# Side-chain swaps in a nanobody against a Candidatus Nanohaloarchaea DNA polymerase

The target was a DNA-directed DNA polymerase from Candidatus Nanohaloarchaea, possibly a single domain of it.

Target sequence: MGKVLQDRIDEAAEEVKTTIEALNSGNVDVEDLKIYTTLTKPPEEYGSTAPHVEAVKKAEKRGDSIEAETTVDYVITRGGKSISDKAELTKYAENYDAEYYIENQVIPVALRVLKVFGYTKDELKGKGRQSGLGQF

Starting nanobody binder, numbered sequentially along the chain: EVQLAESGGGLVEPGGSLRLSCAASGRISDLLLVGWGRQAPGKQRELVATIFLGFAKKYVDSVKGRFTISRDNAKNTVYLQMNSLKPEDTAVYYCNALLIGEDERVVDSWGQGTQVTVSS

Modelled complex:
Amino acid sequence: MGKVLQDRIDEAAEEVKTTIEALNSGNVDVEDLKIYTTLTKPPEEYGSTAPHVEAVKKAEKRGDSIEAETTVDYVITRGGKSISDKAELTKYAENYDAEYYIENQVIPVALRVLKVFGYTKDELKGKGRQSGLGQF
Amino acid sequence: EVQLAESGGGLVEPGGSLRLSCAASGRISDLLLVGWGRQAPGKQRELVATIFLGFAKKYVDSVKGRFTISRDNAKNTVYLQMNSLKPEDTAVYYCNALLIGEDERVVDSWGQGTQVTVSS
């Protein structure tokens, strides 16, 4: 009997739930949340805002020199009006925006796999969970 | 079709270190959970480390504090840094991924394996 896939799916769902709980509790290291992107041209040559570009602009105001064709890493932090406003190069990030990571990274990837097996967003976020022994 | 390619295995003395790499290639829409399994002679294959989305890491007790899994978010590459290696770590190490192919099917995929041998 080979039902290995369902067991792996259930394990993944538990990892997702644990991850969401850790994000909400502040129990994830900022260094683990960095996003890598290549700065393909000087920041001033970008026609529209992007998180990595705004993070680089902030770093340059702090005295860093960052050349085009450089891969940078940044974190979406708390505070700011937009995702781009919240972005900081990892070395300057003192916190992170848990809701951003949950709603924009964890849930979209998790549900694409897990919804096929009956999991819902609310279940993964811990909403609508049953507690107590009478359930069984 | 998705392929997982391991590298970095070899022969090392007790107390030594190795770094395993796993590159994923092929038609992949998403990677949900990536990890490393190992199979020692005469034993069943066991998962020893997993990583979800580059930051949620889990280890079996026998490797905690000695092994570190990491993921390069700019690439489809996952690493296993193995420190303080013991003869008991001798095994074929396999990369594993729970992923979605381009056909939207969920697949639990394993690589071909790389040998790690720890002996004096």
């Amino acid at each position: 009997m080979g039902k290995v896939l369902q067991d792996r799916i259930d394990e993944a769902a538990e990892e997702v739930k644990t991850t969401i709980e850790a994000l909400n509790s502040g129990n994830v290291d900022v260094e683990d949340l960095k996003i890598y992107t290549t700065l393909t041209k000087p920041p001033e040559e970008y026609g529209s805002t992007a998180p990595h570009v705004e993070a680089v602009k902030k770093a340059e105001k702090r005295g860093d020199s960052i050349e085009a064709e450089t891969t940078v890493d940044y974190v979406i932090t708390r505070g700011g009006k937009s995702i781009s406003d919240k972005a900081e190069l990892t070395k300057y990030a003192e916190n992170y925006d848990a809701e951003y990571y949950i709603e924009n990274q964890v849930i979209p990837v998790a549900l694409r796999v897990l919804k096929v097996f009956g999991y819902t967003k609310d279940e993964l976020k811990g909403k609508g969970r049953q507690s107590g022994l009478g359930q069984f | 079709e998705v392929q997982l390619a391991e590298s970095g295995g070899g022969l090392v003395e007790p107390g030594g270190s190795l770094r395993l790499s796993c590159a994923a290639s092929g038609r992949i829409s998403d990677l949900l959970l990536v990890g490393w399994g190992r199979q020692a002679p005469g034993k069943q294959r066991e998962l020893v480390a997993t990583i979800f989305l580059g930051f949620a890491k889990k280890y079996v007790d026998s490797v905690k504090g000695r092994f570190t899994i990491s993921r390069d978010n700019a690439k489809n590459t996952v690493y296993l840094q193995m420190n303080s290696l013991k003869p008991e770590d001798t095994a074929v190490y396999y990369c594993n991924a729970l992923l979605i192919g381009e056909d939207e099917r969920v697949v639990d995929s394993w690589g071909q394996g790389t040998q790690v041998t720890v002996s004096s």

All structures and changes in binding were computed predictions, and none was checked by experiment.

## D108F

In CDR3 of the binder, D108 lay against target R8 and formed a salt bridge with it. Adding D108F was predicted to weaken binding relative to the starting design. The phenylalanine touched target L5 and R8 but could not pair with the arginine's charge, which probably mattered more than the added hydrophobic contact. The salt bridge from binder D30 to target R112 also disappeared, and the swap was dropped.

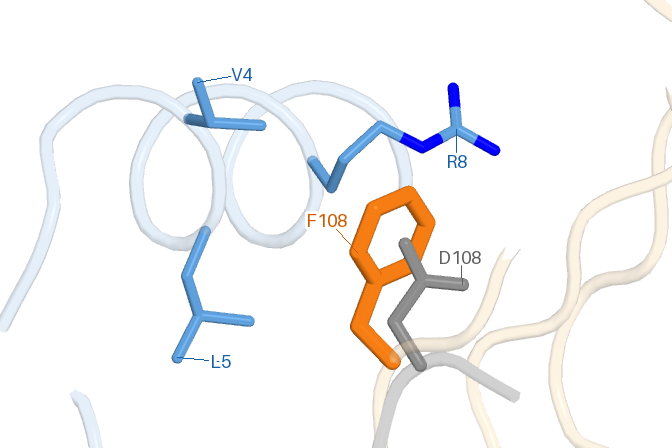
D108F, with the old side chain in gray, the new one in orange and target V4, L5 and R8 in blue. Dashes in these pictures mark polar contacts in a single prediction; the description keeps to bonds found in a majority of the models.

## I100E

I100E put a negative charge at a CDR3 position that had rested on target R112 and V113. Against the best design so far, the predicted result was about the same, and the swap was not kept. E100 formed a salt bridge with R112 but left V113, while binder E104 lost its own bridge to R112. One ion pair seemed simply to have replaced another.

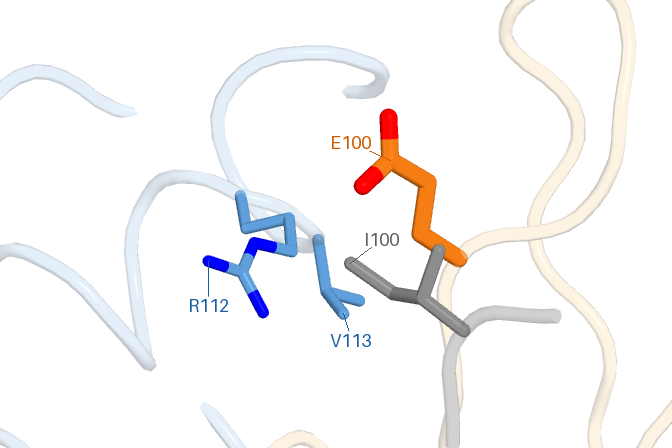
I100E beside target R112 and V113.

## F55L

F55L shortened a CDR2 side chain nestled among target T19, L23, D32 and L33. The binder bearing it was predicted to perform like the best design so far, so F55 stayed. Leucine kept those neighbors except L23, suggesting that this patch needed hydrophobic bulk more than an aromatic ring.

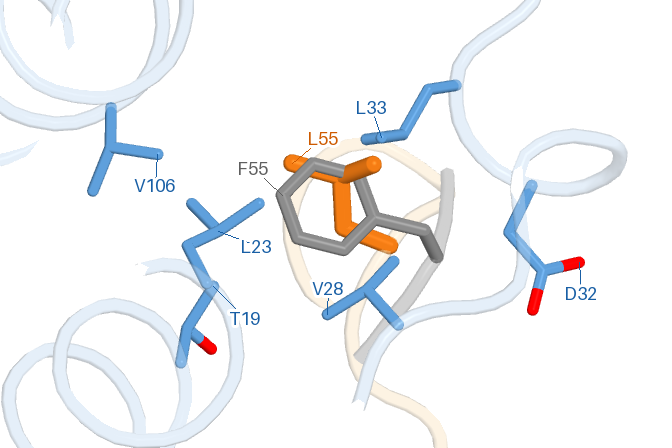
F55L among target T19, L23, V28, D32, L33 and V106.

## S29D

Binder S29, in CDR1, made a hydrogen bond to target R112. Adding S29D was expected to make essentially no difference to binding, and it was not adopted. The aspartate formed a salt bridge with R112, but binder D30 and E104 already paired with that arginine, so another acid may have had little to add.

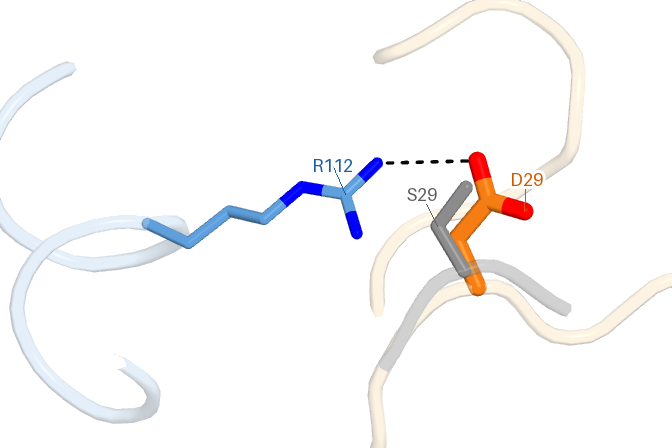
S29D beside target R112.

## N96R

N96R replaced a CDR3 asparagine that was hydrogen-bonded to target R8. The computed result was far worse than for the best design so far, and the swap was discarded. The variant could not be placed reliably on the target, leaving its contacts unknown. A long, positive side chain could plausibly have both crowded and repelled R8.

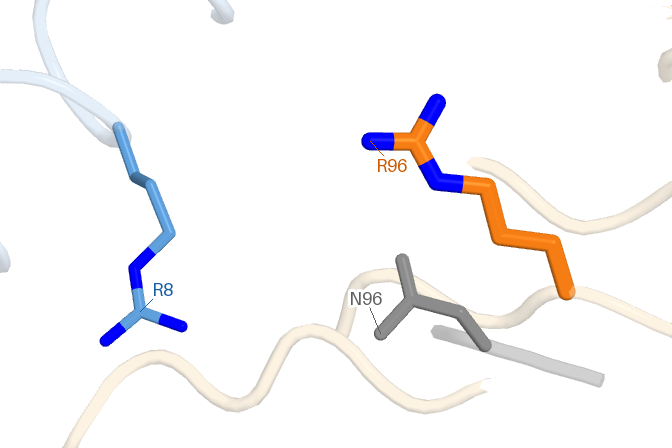
N96R with target R8.

## L98Y

L98Y enlarged a CDR3 residue that sat against target I9. In the prediction, the binder bearing it fell far short of the best design so far, and leucine was retained. No dependable bound arrangement emerged. The space beside this target helix may have been too tight for a rigid ring with a polar hydroxyl.

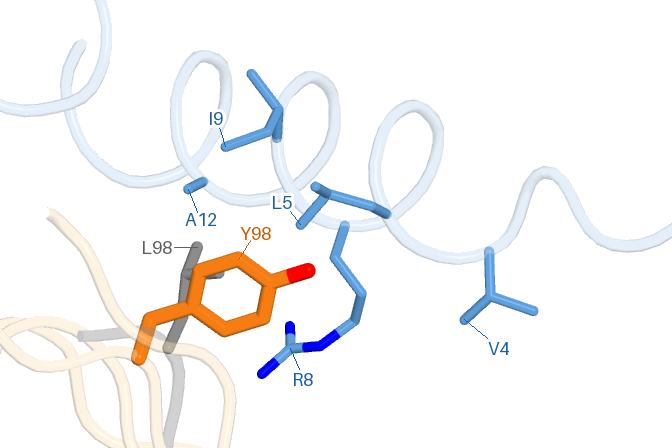
The L98Y variant laid onto the earlier design's pose, with target V4, L5, R8, I9 and A12.

## N96E

N96E placed an acid where binder N96 had made its hydrogen bond to target R8. Adding it was predicted to make binding much weaker, and it was rejected. Although glutamate could in principle pair with arginine, the complex could not be modelled with confidence. Both charges had now fared badly here, suggesting that the position tolerated extra length or a partly buried charge poorly.

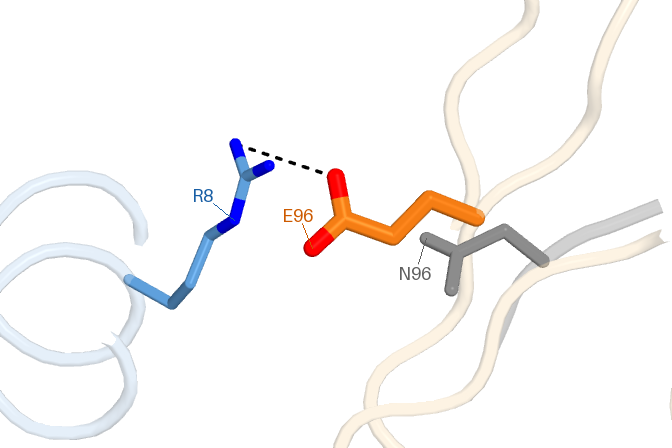
N96E with target R8.

## D103S

D103S removed a charge from a CDR3 position with no persistent target contact. Compared with the best design so far, the variant was computed to be roughly equivalent and was not carried forward. Serine found no steady partner either, consistent with a position outside the interface.

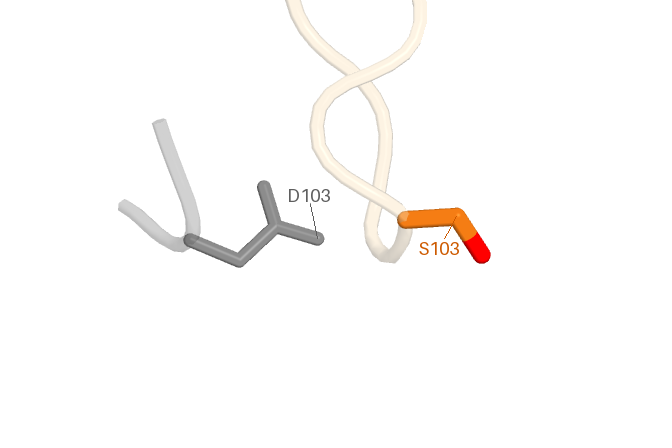
D103S, with the old binder laid onto the new pose and no target residue near enough to draw.

## D30L

D30L exchanged a CDR1 aspartate, salt-bridged to target R112, for a hydrophobic residue. The binder bearing it was predicted to outperform the starting design and became the best design so far. Leucine settled against target V109, while binder F55 reached target V28 and binder W110 reached target M1. Covering nonpolar surface was probably worth more than a bridge to an arginine that had other partners.

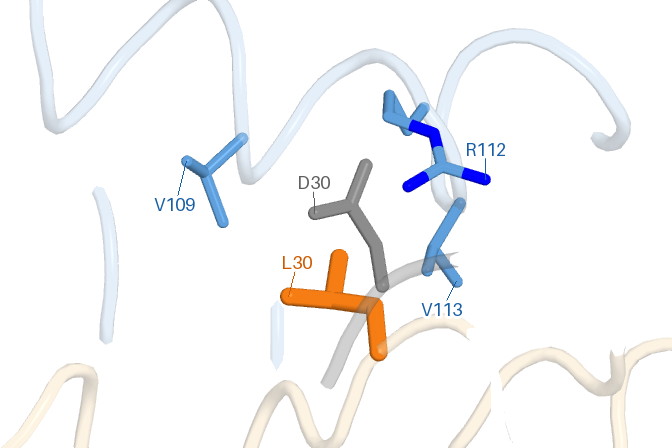
D30L beside target V109, R112 and V113.

## A56R

Binder A56, in CDR2, touched target T19. Adding A56R to the D30L design was predicted to tighten binding, and the swap was kept. Arginine preserved that contact and added a hydrogen bond to T19, a possible source of the gain. Nearby packing also shifted: binder F52 traded target T19 for A12, and binder L33 lost contact with target A12 and E15.

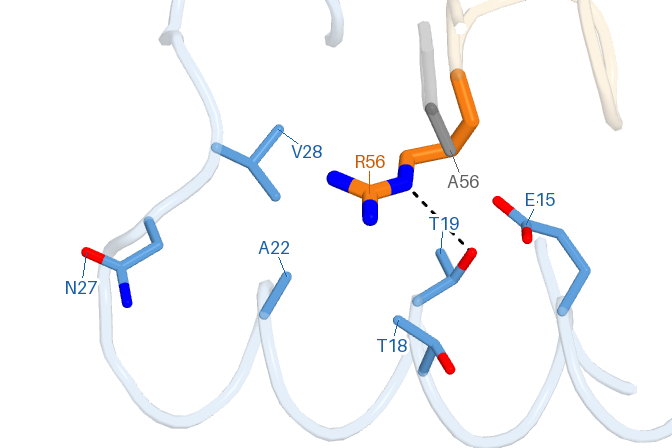
A56R with target E15, T18, T19, A22, N27 and V28.

## D108Y

D108Y put tyrosine in place of the CDR3 aspartate that lay against target R8 and paired with its charge. Relative to the best design so far, now carrying D30L and A56R, the prediction was worse, so D108 stayed. Tyrosine still leaned on R8, but the salt bridge was gone, as was the hydrogen bond from binder N96. As with phenylalanine, a ring apparently could not make up for the missing charge.

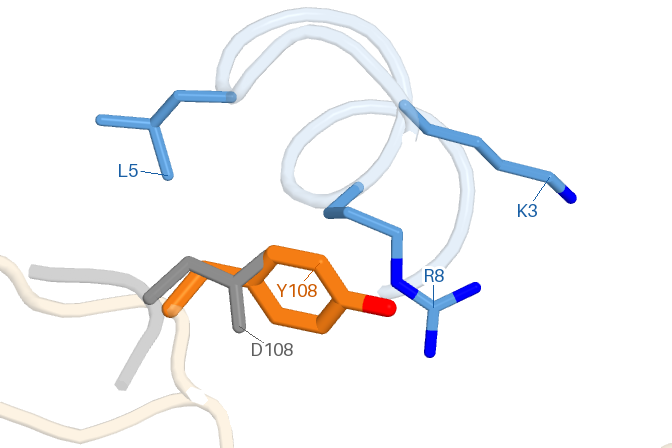
D108Y beside target K3, L5 and R8.

## S29W

S29W introduced a bulky ring where the CDR1 serine had hydrogen-bonded to target R112. The binder bearing it was predicted to underperform the best design so far and was set aside. Tryptophan only grazed R112, binder E104 lost its bridge to that arginine, and binder L98 lost contact with target I9. Since aspartate had been tolerated, the position seemed to suit a small polar partner for R112.

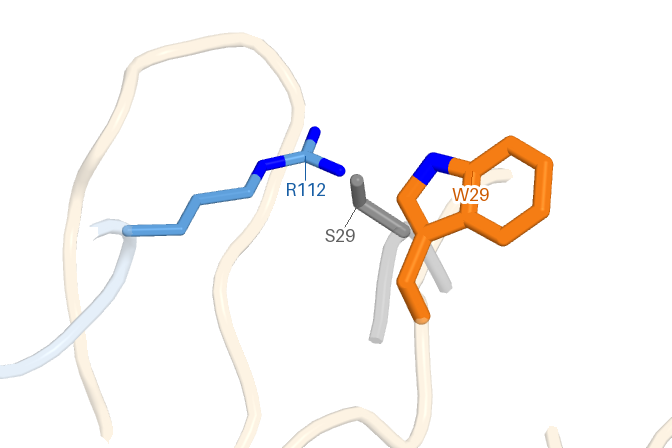
S29W beside target R112.

## F55S

At this stage, binder F55 in CDR2 contacted target T19, D32, L33 and V106. Adding F55S was expected to weaken binding greatly, and it was not kept. Serine retained only a marginal contact with target D32. Together with the neutral result for leucine, this suggested that the patch had to be filled by a sizeable nonpolar side chain.

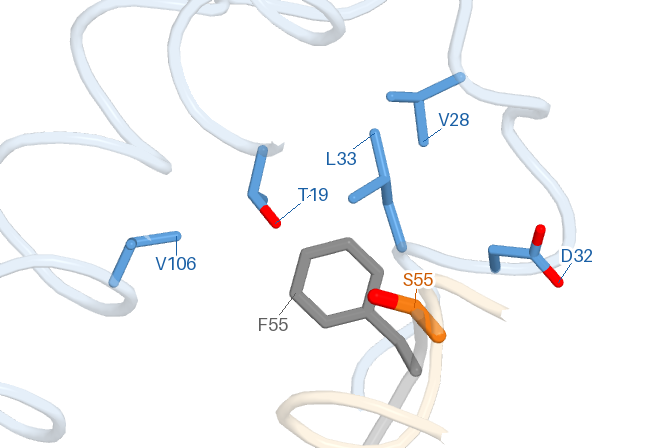
F55S among target T19, V28, D32, L33 and V106.

## L33K

L33K placed a positive charge at a CDR1 position that by then only brushed target R8. Against the best design so far, the computed result was better, and the swap joined D30L and A56R. Lysine formed a salt bridge with target E15, while binder K58 lost its packing on E15 but kept its own bridge. The new ion pair apparently outweighed the cost of lying near the like charge of R8.

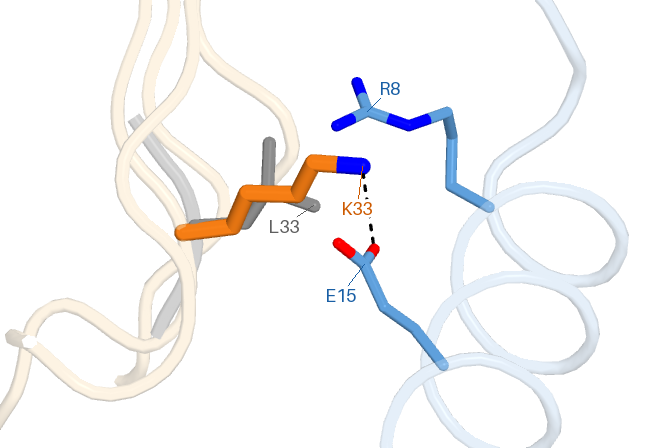
L33K with target R8 and E15.

## L32Y

L32Y enlarged a CDR1 leucine that rested on target V113. The binder bearing it was predicted to do worse than the best design so far, and it was dropped. Tyrosine touched target A12, A110 and V113 and hydrogen-bonded to the A110 backbone, and binder K57 gained a salt bridge with target D32. However, binder L30 lost contact with target R112, and binder L53 with target V106. The ring may have displaced its neighbors, but the contacts did not clearly explain the result.

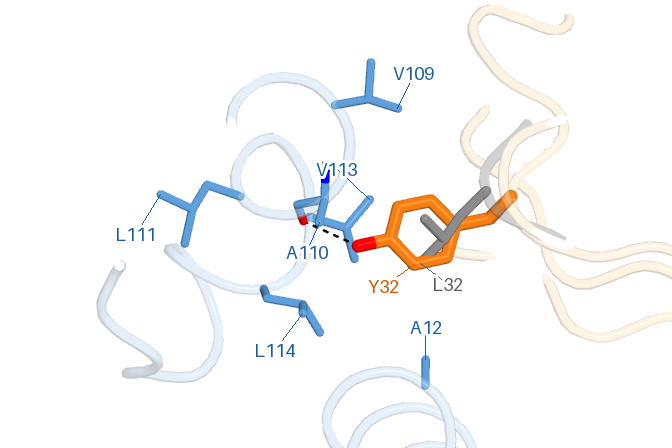
L32Y among target A12, V109, A110, L111, V113 and L114.

## D30L, A56R and L33K together

The best design overall carried D30L, L33K and A56R. It was predicted to be far better than the starting nanobody, and its interface was modelled with confidence.

Final sequence: EVQLAESGGGLVEPGGSLRLSCAASGRISLLLKVGWGRQAPGKQRELVATIFLGFRKKYVDSVKGRFTISRDNAKNTVYLQMNSLKPEDTAVYYCNALLIGEDERVVDSWGQGTQVTVSS

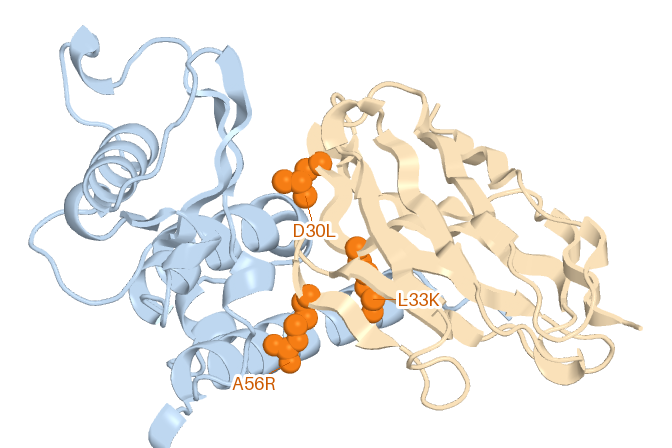
The whole final complex, with the target in pale blue, the binder in pale orange and the D30L, L33K and A56R side chains as orange spheres.

The predictions favored a binder that covered the target's helices with hydrophobic side chains. Binder position 55 needed nonpolar bulk, either phenylalanine or leucine, against target T19, D32 and L33. Leucine was preferred to aspartate at position 30, beside target V109, and to tyrosine at positions 32 and 98, beside target V113 and I9. Binder F52, L53 and V106 extended this surface but were never varied.

Around that surface, the predictions favored well-placed polar partners: binder N96 and D108 for target R8, binder K33 alongside K58 for target E15, and a small polar residue at position 29 alongside binder E104 for target R112. Arginine was preferred to alanine at position 56, against target T19, although its hydrogen bond was absent from the final model. Extra acids near target R112 brought no predicted gain. The changes to avoid were long charged residues at binder position 96, serine at 55, and large aromatic rings at 29, 32, 98 and 108, even where a ring made new contacts.